A nanobody against an MmcQ/YjbR family DNA-binding protein

The surface covered by the nanobody was largely helical, bordered by loops and the C-terminal tail, and mixed nonpolar side chains with charged ones. It belonged to an MmcQ/YjbR family DNA-binding protein from Rhizobiaceae, possibly a single domain of the full protein. All structures and binding effects described here were computed, and none was tested by experiment.

Target sequence: MRTEDLEKRALGLPGAVESAHFGKRDFRVGNRIFMSLPEAGRAVVKFTPDQQKLFLETEPGVCAAVPGGWGLKGWTSVYFADADEDIIGHVMDTAWRNVAPKTLIKTTAGD

Starting nanobody: EVQLVESGGGLVQAGGSLRLSCVASGITLRRYFKAWYRQPPGNERDWVATIYRDRTIYADSVKGRFTVSRDNAKNTLYLQMNSLEPEDTATYYCWDLYDNIWGQGTLVTVSS

Co-folded model of the target and the binder:
Amino acid sequence: MRTEDLEKRALGLPGAVESAHFGKRDFRVGNRIFMSLPEAGRAVVKFTPDQQKLFLETEPGVCAAVPGGWGLKGWTSVYFADADEDIIGHVMDTAWRNVAPKTLIKTTAGD
Amino acid sequence: EVQLVESGGGLVQAGGSLRLSCVASGITLRRYFKAWYRQPPGNERDWVATIYRDRTIYADSVKGRFTVSRDNAKNTLYLQMNSLEPEDTATYYCWDLYDNIWGQGTLVTVSS
């Protein structure tokens, strides 16, 4: 999956906008970050610890916990370059729903 | 509001079977990740099984004995538990990863 395709998918989510923090690109909804791009080929998303555990078990070649305390809180690296686009879609939808306002959540189909 | 309600727990003898159900209400459950967890008395909640699209994944301790399935028309997740052992005694929870929602649990007691 190319970075351009990742960006288009992120901005296609309801209320999503691009911004930055500490010089790194991020993607937000309701001014909360659901995904960041700290370096080429690696995105970072925020999961709950339980969500992270499941993705690490089911998608170990795509998802890895961010090192240290941020990883313990659920921040997860996503290596999207060689990943299936469908899997990246699930990862991104999960992260977006963790921070999106409920009204926007109701506008997305759960399928 | 979205709720998950587990049912089907009870007392069963070792070697027996139970089928647990988890019914969702509030929204349509056409979600990709659903899981069963269990909490043995006095212990932490442990992962049991996951259904992800058309894949099912099981903890080693339940492989070959437990089967997870889903009926999207009924908004229901199932856990078929066969060859039950006393070590399977726990409160069983269903979990929806997408909305990060837990049920209240159903108690399974396996007697020797």

Residues were numbered sequentially along each chain, without an antibody numbering scheme. Each variant was made from, and compared with, the best design up to that point, called the baseline.

1. Y32H, in the nanobody's CDR1, left predicted binding about the same. Neither the starting design nor the variant had a reliable position on the target, so the exchange of a phenol ring for a smaller imidazole could not be read in terms of contacts. Tyr32 was retained.

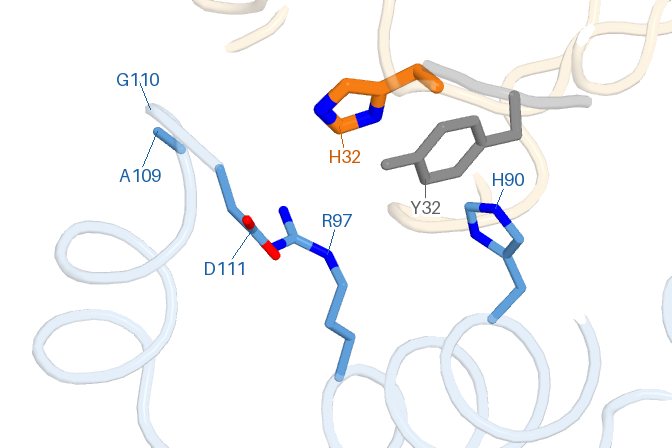
Y32H near target His90, Arg97 and Asp111, with the old side chain in gray, the new one in orange and target residues in blue. Each close-up shows one of several predicted models, with close polar atoms joined by dashes; the description keeps to bonds found in a majority of the models.

2. L97R, in CDR3, made the nanobody less likely to bind, by the model. A long, positively charged side chain replaced a hydrophobic one, but the complex remained too uncertain to show why this mattered. Leu97 stayed.

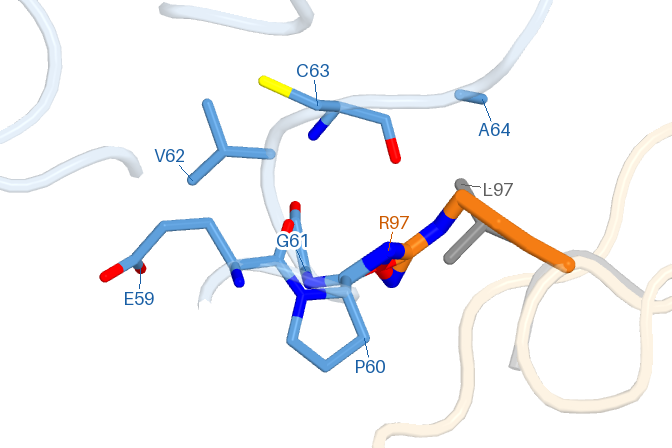
L97R near target residues Glu59 to Ala64, with the old binder laid onto the new pose.

3. R55L, in CDR2, was predicted to weaken binding. The mutation removed a charge and a hydrogen-bonding group, although no trustworthy arrangement of the two proteins was available to explain the result. The starting design remained the baseline.

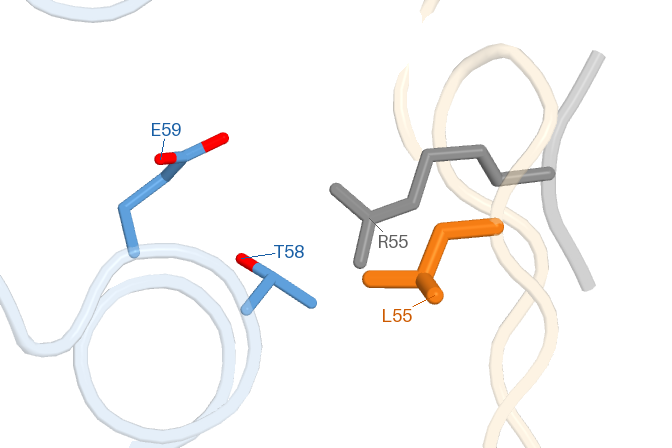
R55L beside target Thr58 and Glu59.

4. With F33G, in CDR1, the modelled interaction became much stronger. A well-defined complex appeared, in which Gly33 only grazed target Leu54. Since glycine offered so little contact itself, the gain probably came from removing a phenyl ring that was poorly accommodated, or from letting the loop adjust. This variant became the baseline.

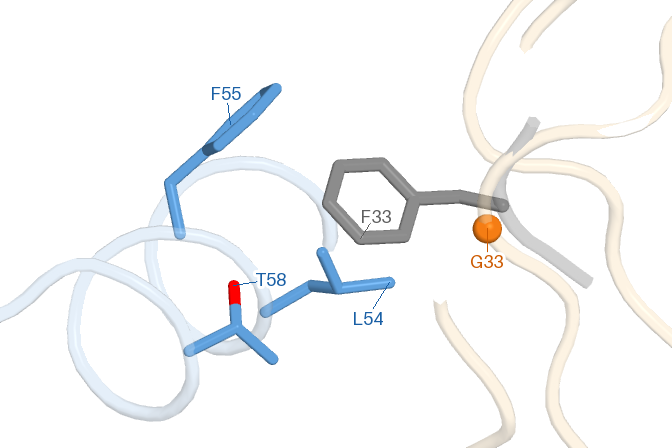
F33G beside target Leu54, Phe55 and Thr58.

5. W95N, in CDR3, was predicted to bind far more weakly. Trp95 had rested against target Asp50, Gln51 and Leu54, and with asparagine in its place the nanobody no longer docked convincingly. A small amide presumably could not replace the broad indole face laid against this helix. Trp95 was kept.

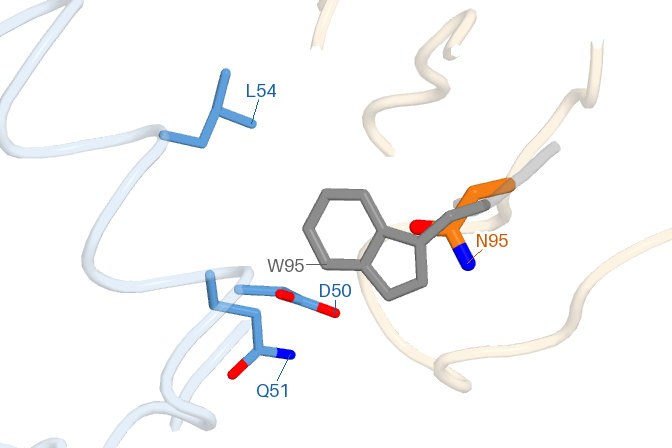
W95N beside target Asp50, Gln51 and Leu54.

6. T50I in CDR2 and Y98F in CDR3 were together predicted to strengthen binding greatly. Thr50 had touched target Leu54, whereas Ile50 reached Glu57 as well. Phe98 kept the tyrosine's packing against target Asp93 and Arg97 and added Thr94. Elsewhere, nanobody Asp46 formed a salt bridge with target Lys53, Trp47 met target Glu57 and Ile57 met target Thr58, while Arg53 lost its salt bridge to target Asp86. Both mutations traded a hydroxyl for a more nonpolar surface, which may have allowed closer packing, but this variant could not divide the credit. Both entered the baseline.

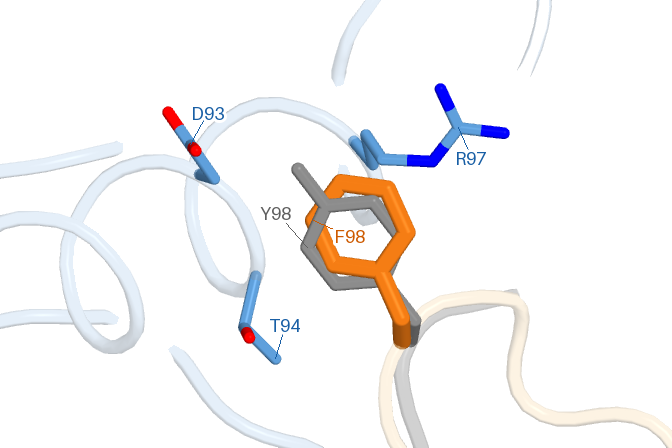
Y98F beside target Asp93, Thr94 and Arg97.

7. R30Y in CDR1, combined with Y52L in CDR2, left the nanobody much less likely to bind, by the model. Arg30 had formed a salt bridge with target Asp111 and packed on Gly110, although it also lay near the like charge of target Arg97. Tyr52 had spread over target Leu54, Phe55, Thr58 and Glu59 and hydrogen-bonded to His90. Leucine offered neither the flat ring nor the hydroxyl, and tyrosine could not form the salt bridge. The complex lost its definition, either mutation could have been responsible, and both were discarded.

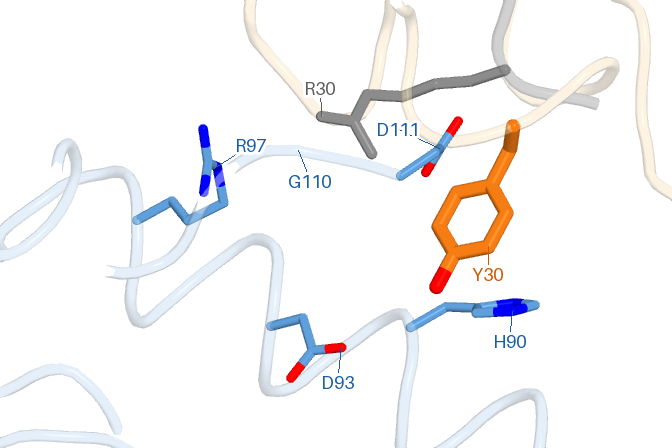
R30Y near target Arg97, Gly110 and Asp111, with the variant laid onto the earlier design's pose.

8. D99Y, in CDR3, was predicted to bind more tightly. Asp99 had made a salt bridge with target Arg97; Tyr99 instead packed against that residue and made a hydrogen bond to it involving the backbone. Nanobody Arg30 no longer sat close to the same positive charge, while Tyr37 lost its packing on target Asp50 and Tyr52 its hydrogen bond to target His90. Exposed salt bridges compete with water and often contribute little, so an aromatic ring against the arginine may have been the better partner. Tyr99 was carried forward.

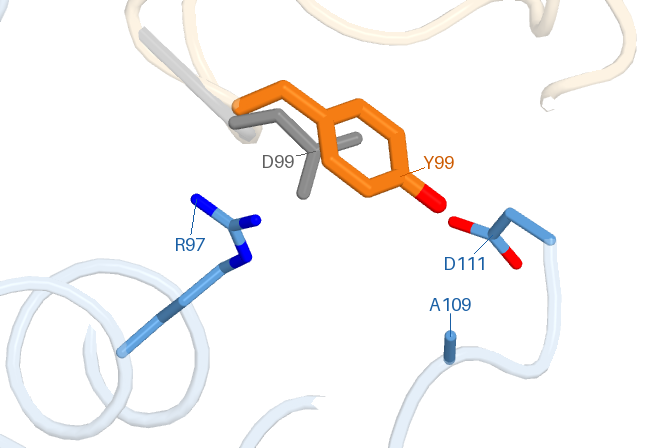
D99Y near target Arg97, Ala109 and Asp111.

9. R55Y in CDR2 together with L97R in CDR3 was predicted to weaken binding sharply. Arg55 had hydrogen-bonded to the backbone of target Thr58. Leu97 had nestled among target Gln51, Leu54, Phe55 and Thr94, with a backbone hydrogen bond to Gln51. The variant had no dependable binding geometry. Placing a charge in that largely nonpolar patch was a plausible cause, in keeping with variant 2, but replacing Arg55 had also been unfavorable in variant 3. Neither mutation was adopted.

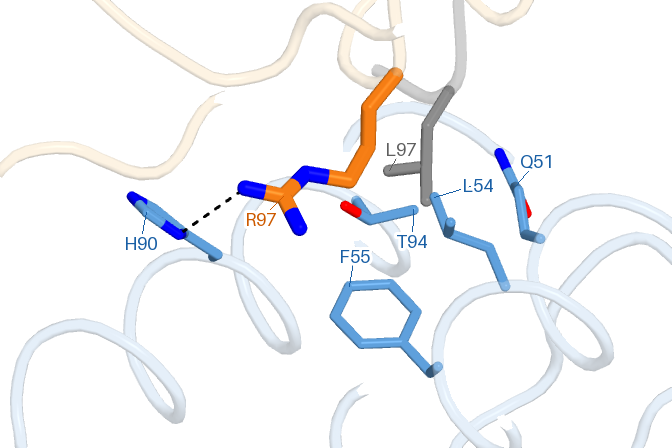
L97R among target Gln51, Leu54, Phe55, His90 and Thr94.

10. I50T restored the original CDR2 residue, and the modelled interaction became much weaker. Threonine still touched target Leu54 but did not reach Glu57. The nanobody's framework also lost the salt bridge from Asp46 to target Lys53 and a hydrogen bond from Tyr37 to target Asp50. This reversal isolated one mutation of variant 6 and showed that Ile50 mattered in its own right, perhaps because its larger nonpolar side chain seated the neighboring framework against the helix. The baseline kept Ile50.

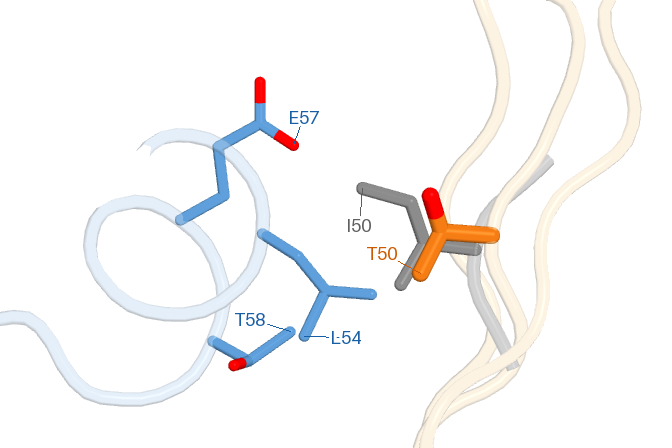
I50T beside target Leu54, Glu57 and Thr58.

11. G33Y, in CDR1, made no clear difference to predicted binding. Where glycine had only brushed target Leu54 and His90, tyrosine packed on Leu54, Phe55 and Thr58 and hydrogen-bonded to Glu59. Nanobody Ile50 gained target Thr58, but Tyr52 left target Leu54 and Phe55 and engaged Asp86 and His90, and Tyr37 lost its bond to target Asp50. One tyrosine seemed to have taken over the other's place. Bulk alone therefore could not explain variant 4; the added hydroxyl or the intervening mutations may have made a ring acceptable here. Gly33 remained.

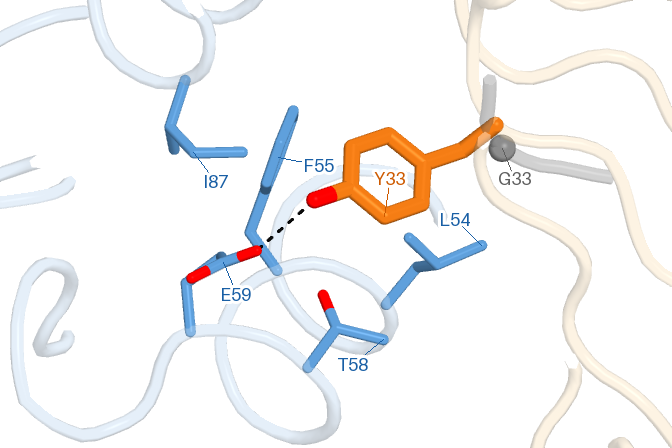
G33Y near target Leu54, Phe55, Thr58 and Glu59.

12. R30E reversed a charge in CDR1, with little effect on the modelled interaction. The salt bridge and packing with target Asp111 disappeared, Glu30 found no lasting partner, and nanobody Leu97 lost its packing on target Gln51. The ion pair with the target's tail thus appeared dispensable. This pointed to Y52L as the likelier problem in variant 7, although neither of those mutations was tested alone. The baseline was unchanged.

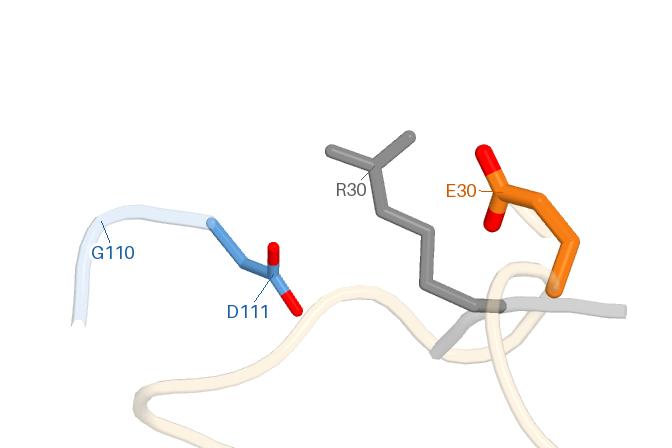
R30E near target Gly110 and Asp111.

13. I27Y, in CDR1, left the nanobody about as likely to bind, by the model. Neither isoleucine nor tyrosine made sustained contact with the target, so the added ring and hydroxyl apparently had nothing to engage. The mutation was not kept.

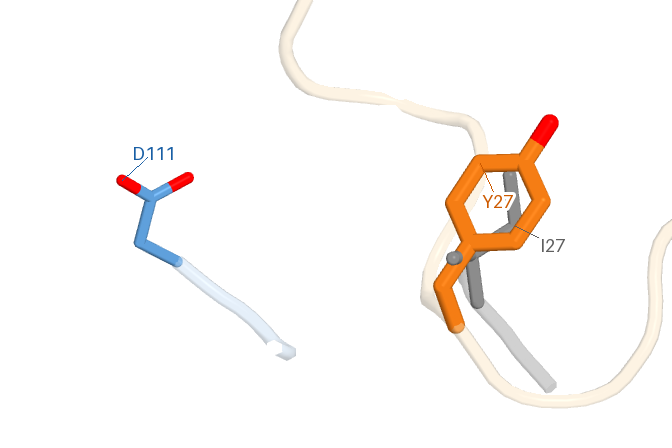
I27Y shown with target Asp111.

14. I27V shortened the same side chain, and predicted binding was again essentially unchanged. Valine likewise stayed clear of the target. Tolerance of both a larger and a smaller residue suggested that this position lay outside the working interface, and Ile27 stayed.

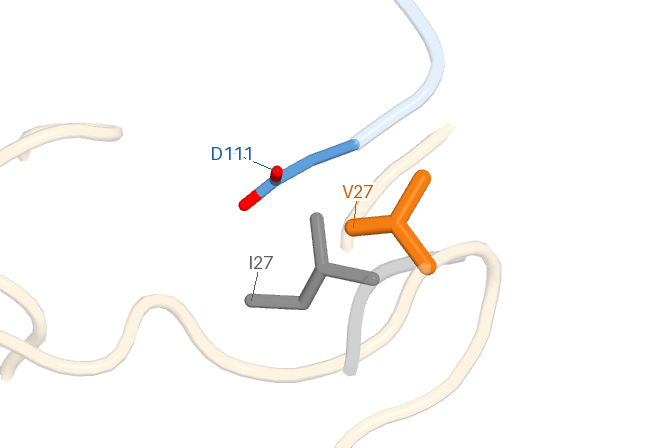
I27V shown with target Asp111.

15. L97F, in CDR3, was predicted to bind about as well as the baseline. Phenylalanine preserved the contacts with target Gln51, Leu54 and Thr94, including the backbone hydrogen bond, and gained Phe47 and His90 while losing Phe55. Nanobody Tyr32 gained target Asp86, whereas Tyr52 lost target Phe55 and Tyr37 its bond to target Asp50. The patch apparently accepted either an aliphatic or an aromatic residue, with gains and losses roughly balanced. Leu97 was retained.

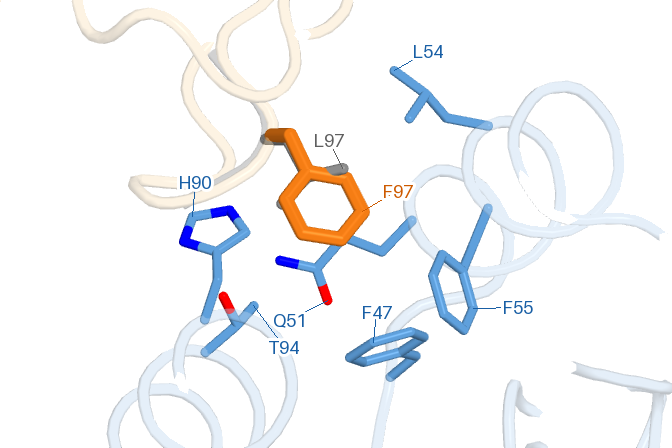
L97F among target Phe47, Gln51, Leu54, Phe55, His90 and Thr94.

16. With T28N, in CDR1, the modelled interaction neither strengthened nor weakened appreciably. Thr28 had only skimmed target Asp111, and asparagine made no persistent contact. Exchanging small polar residues at this edge seemed to put little at stake, and the baseline stood.

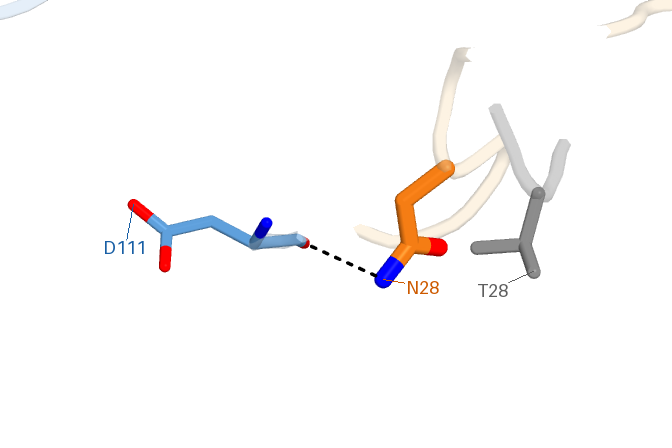
T28N near target Asp111.

17. Y32H, now made in the improved baseline, was predicted to weaken binding. Tyr32 had packed on target His90, whereas histidine made only a glancing contact with Asp111. Nanobody Arg31 gained a salt bridge to target Asp111 and Tyr37 packed on target Asp50, but Leu97 lost target Thr94 and Tyr99 its backbone hydrogen bond to target Arg97. The larger ring probably helped hold the nanobody against this helix, a role that could have gone unseen in variant 1, which lacked a defined interface. Tyr32 was kept.

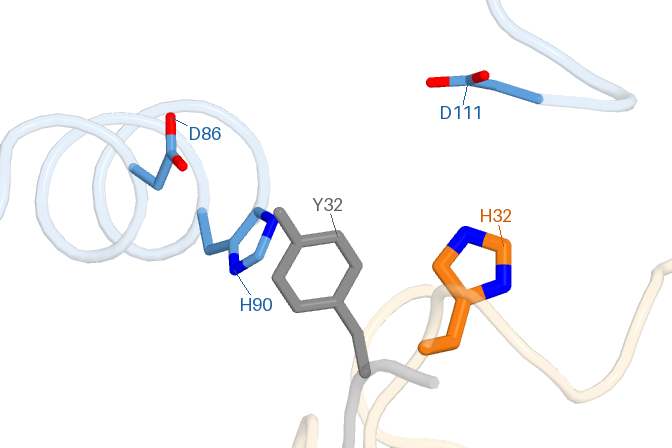
Y32H near target Asp86, His90 and Asp111.

The best design overall was variant 8, carrying F33G, T50I, Y98F and D99Y. It had a confidently modelled interface and was predicted to bind far more tightly than the starting nanobody.

Final nanobody: EVQLVESGGGLVQAGGSLRLSCVASGITLRRYGKAWYRQPPGNERDWVAIIYRDRTIYADSVKGRFTVSRDNAKNTLYLQMNSLEPEDTATYYCWDLFYNIWGQGTLVTVSS

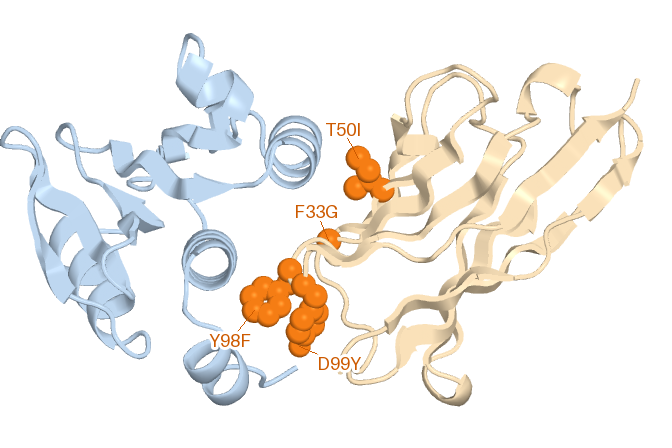
The whole final complex, with the target in pale blue, the binder in pale orange and side chains that differ from the start as orange spheres.

The predictions favored a binder that covered target Leu54 and its neighbors with nonpolar and aromatic side chains: a broad ring such as Trp95, a branched hydrophobe such as Ile50, and leucine or phenylalanine at position 97. Tyr52 completed this cover, though its contribution was never isolated. Position 33 accepted glycine or, in the improved design, tyrosine. Against target His90 to Arg97, the model preferred tyrosine at nanobody positions 32 and 99; Phe98 also packed there, but its separate benefit was unknown.

Polar contacts surrounded this core, linking nanobody Asp46 to target Lys53, Arg31 to target Asp86, Arg53 to target Asp84 and Asp86, and Arg55 to the target's Thr58 backbone. Of these positions only 55 was varied, and the results favored keeping arginine. The predictions argued against small polar residues at nanobody positions 50 and 95, arginine at 97, histidine at 32 and the original phenylalanine at 33. Positions 27, 28 and 30 offered little gain, and neither a salt bridge nor extra contact was enough by itself to signal tighter predicted binding.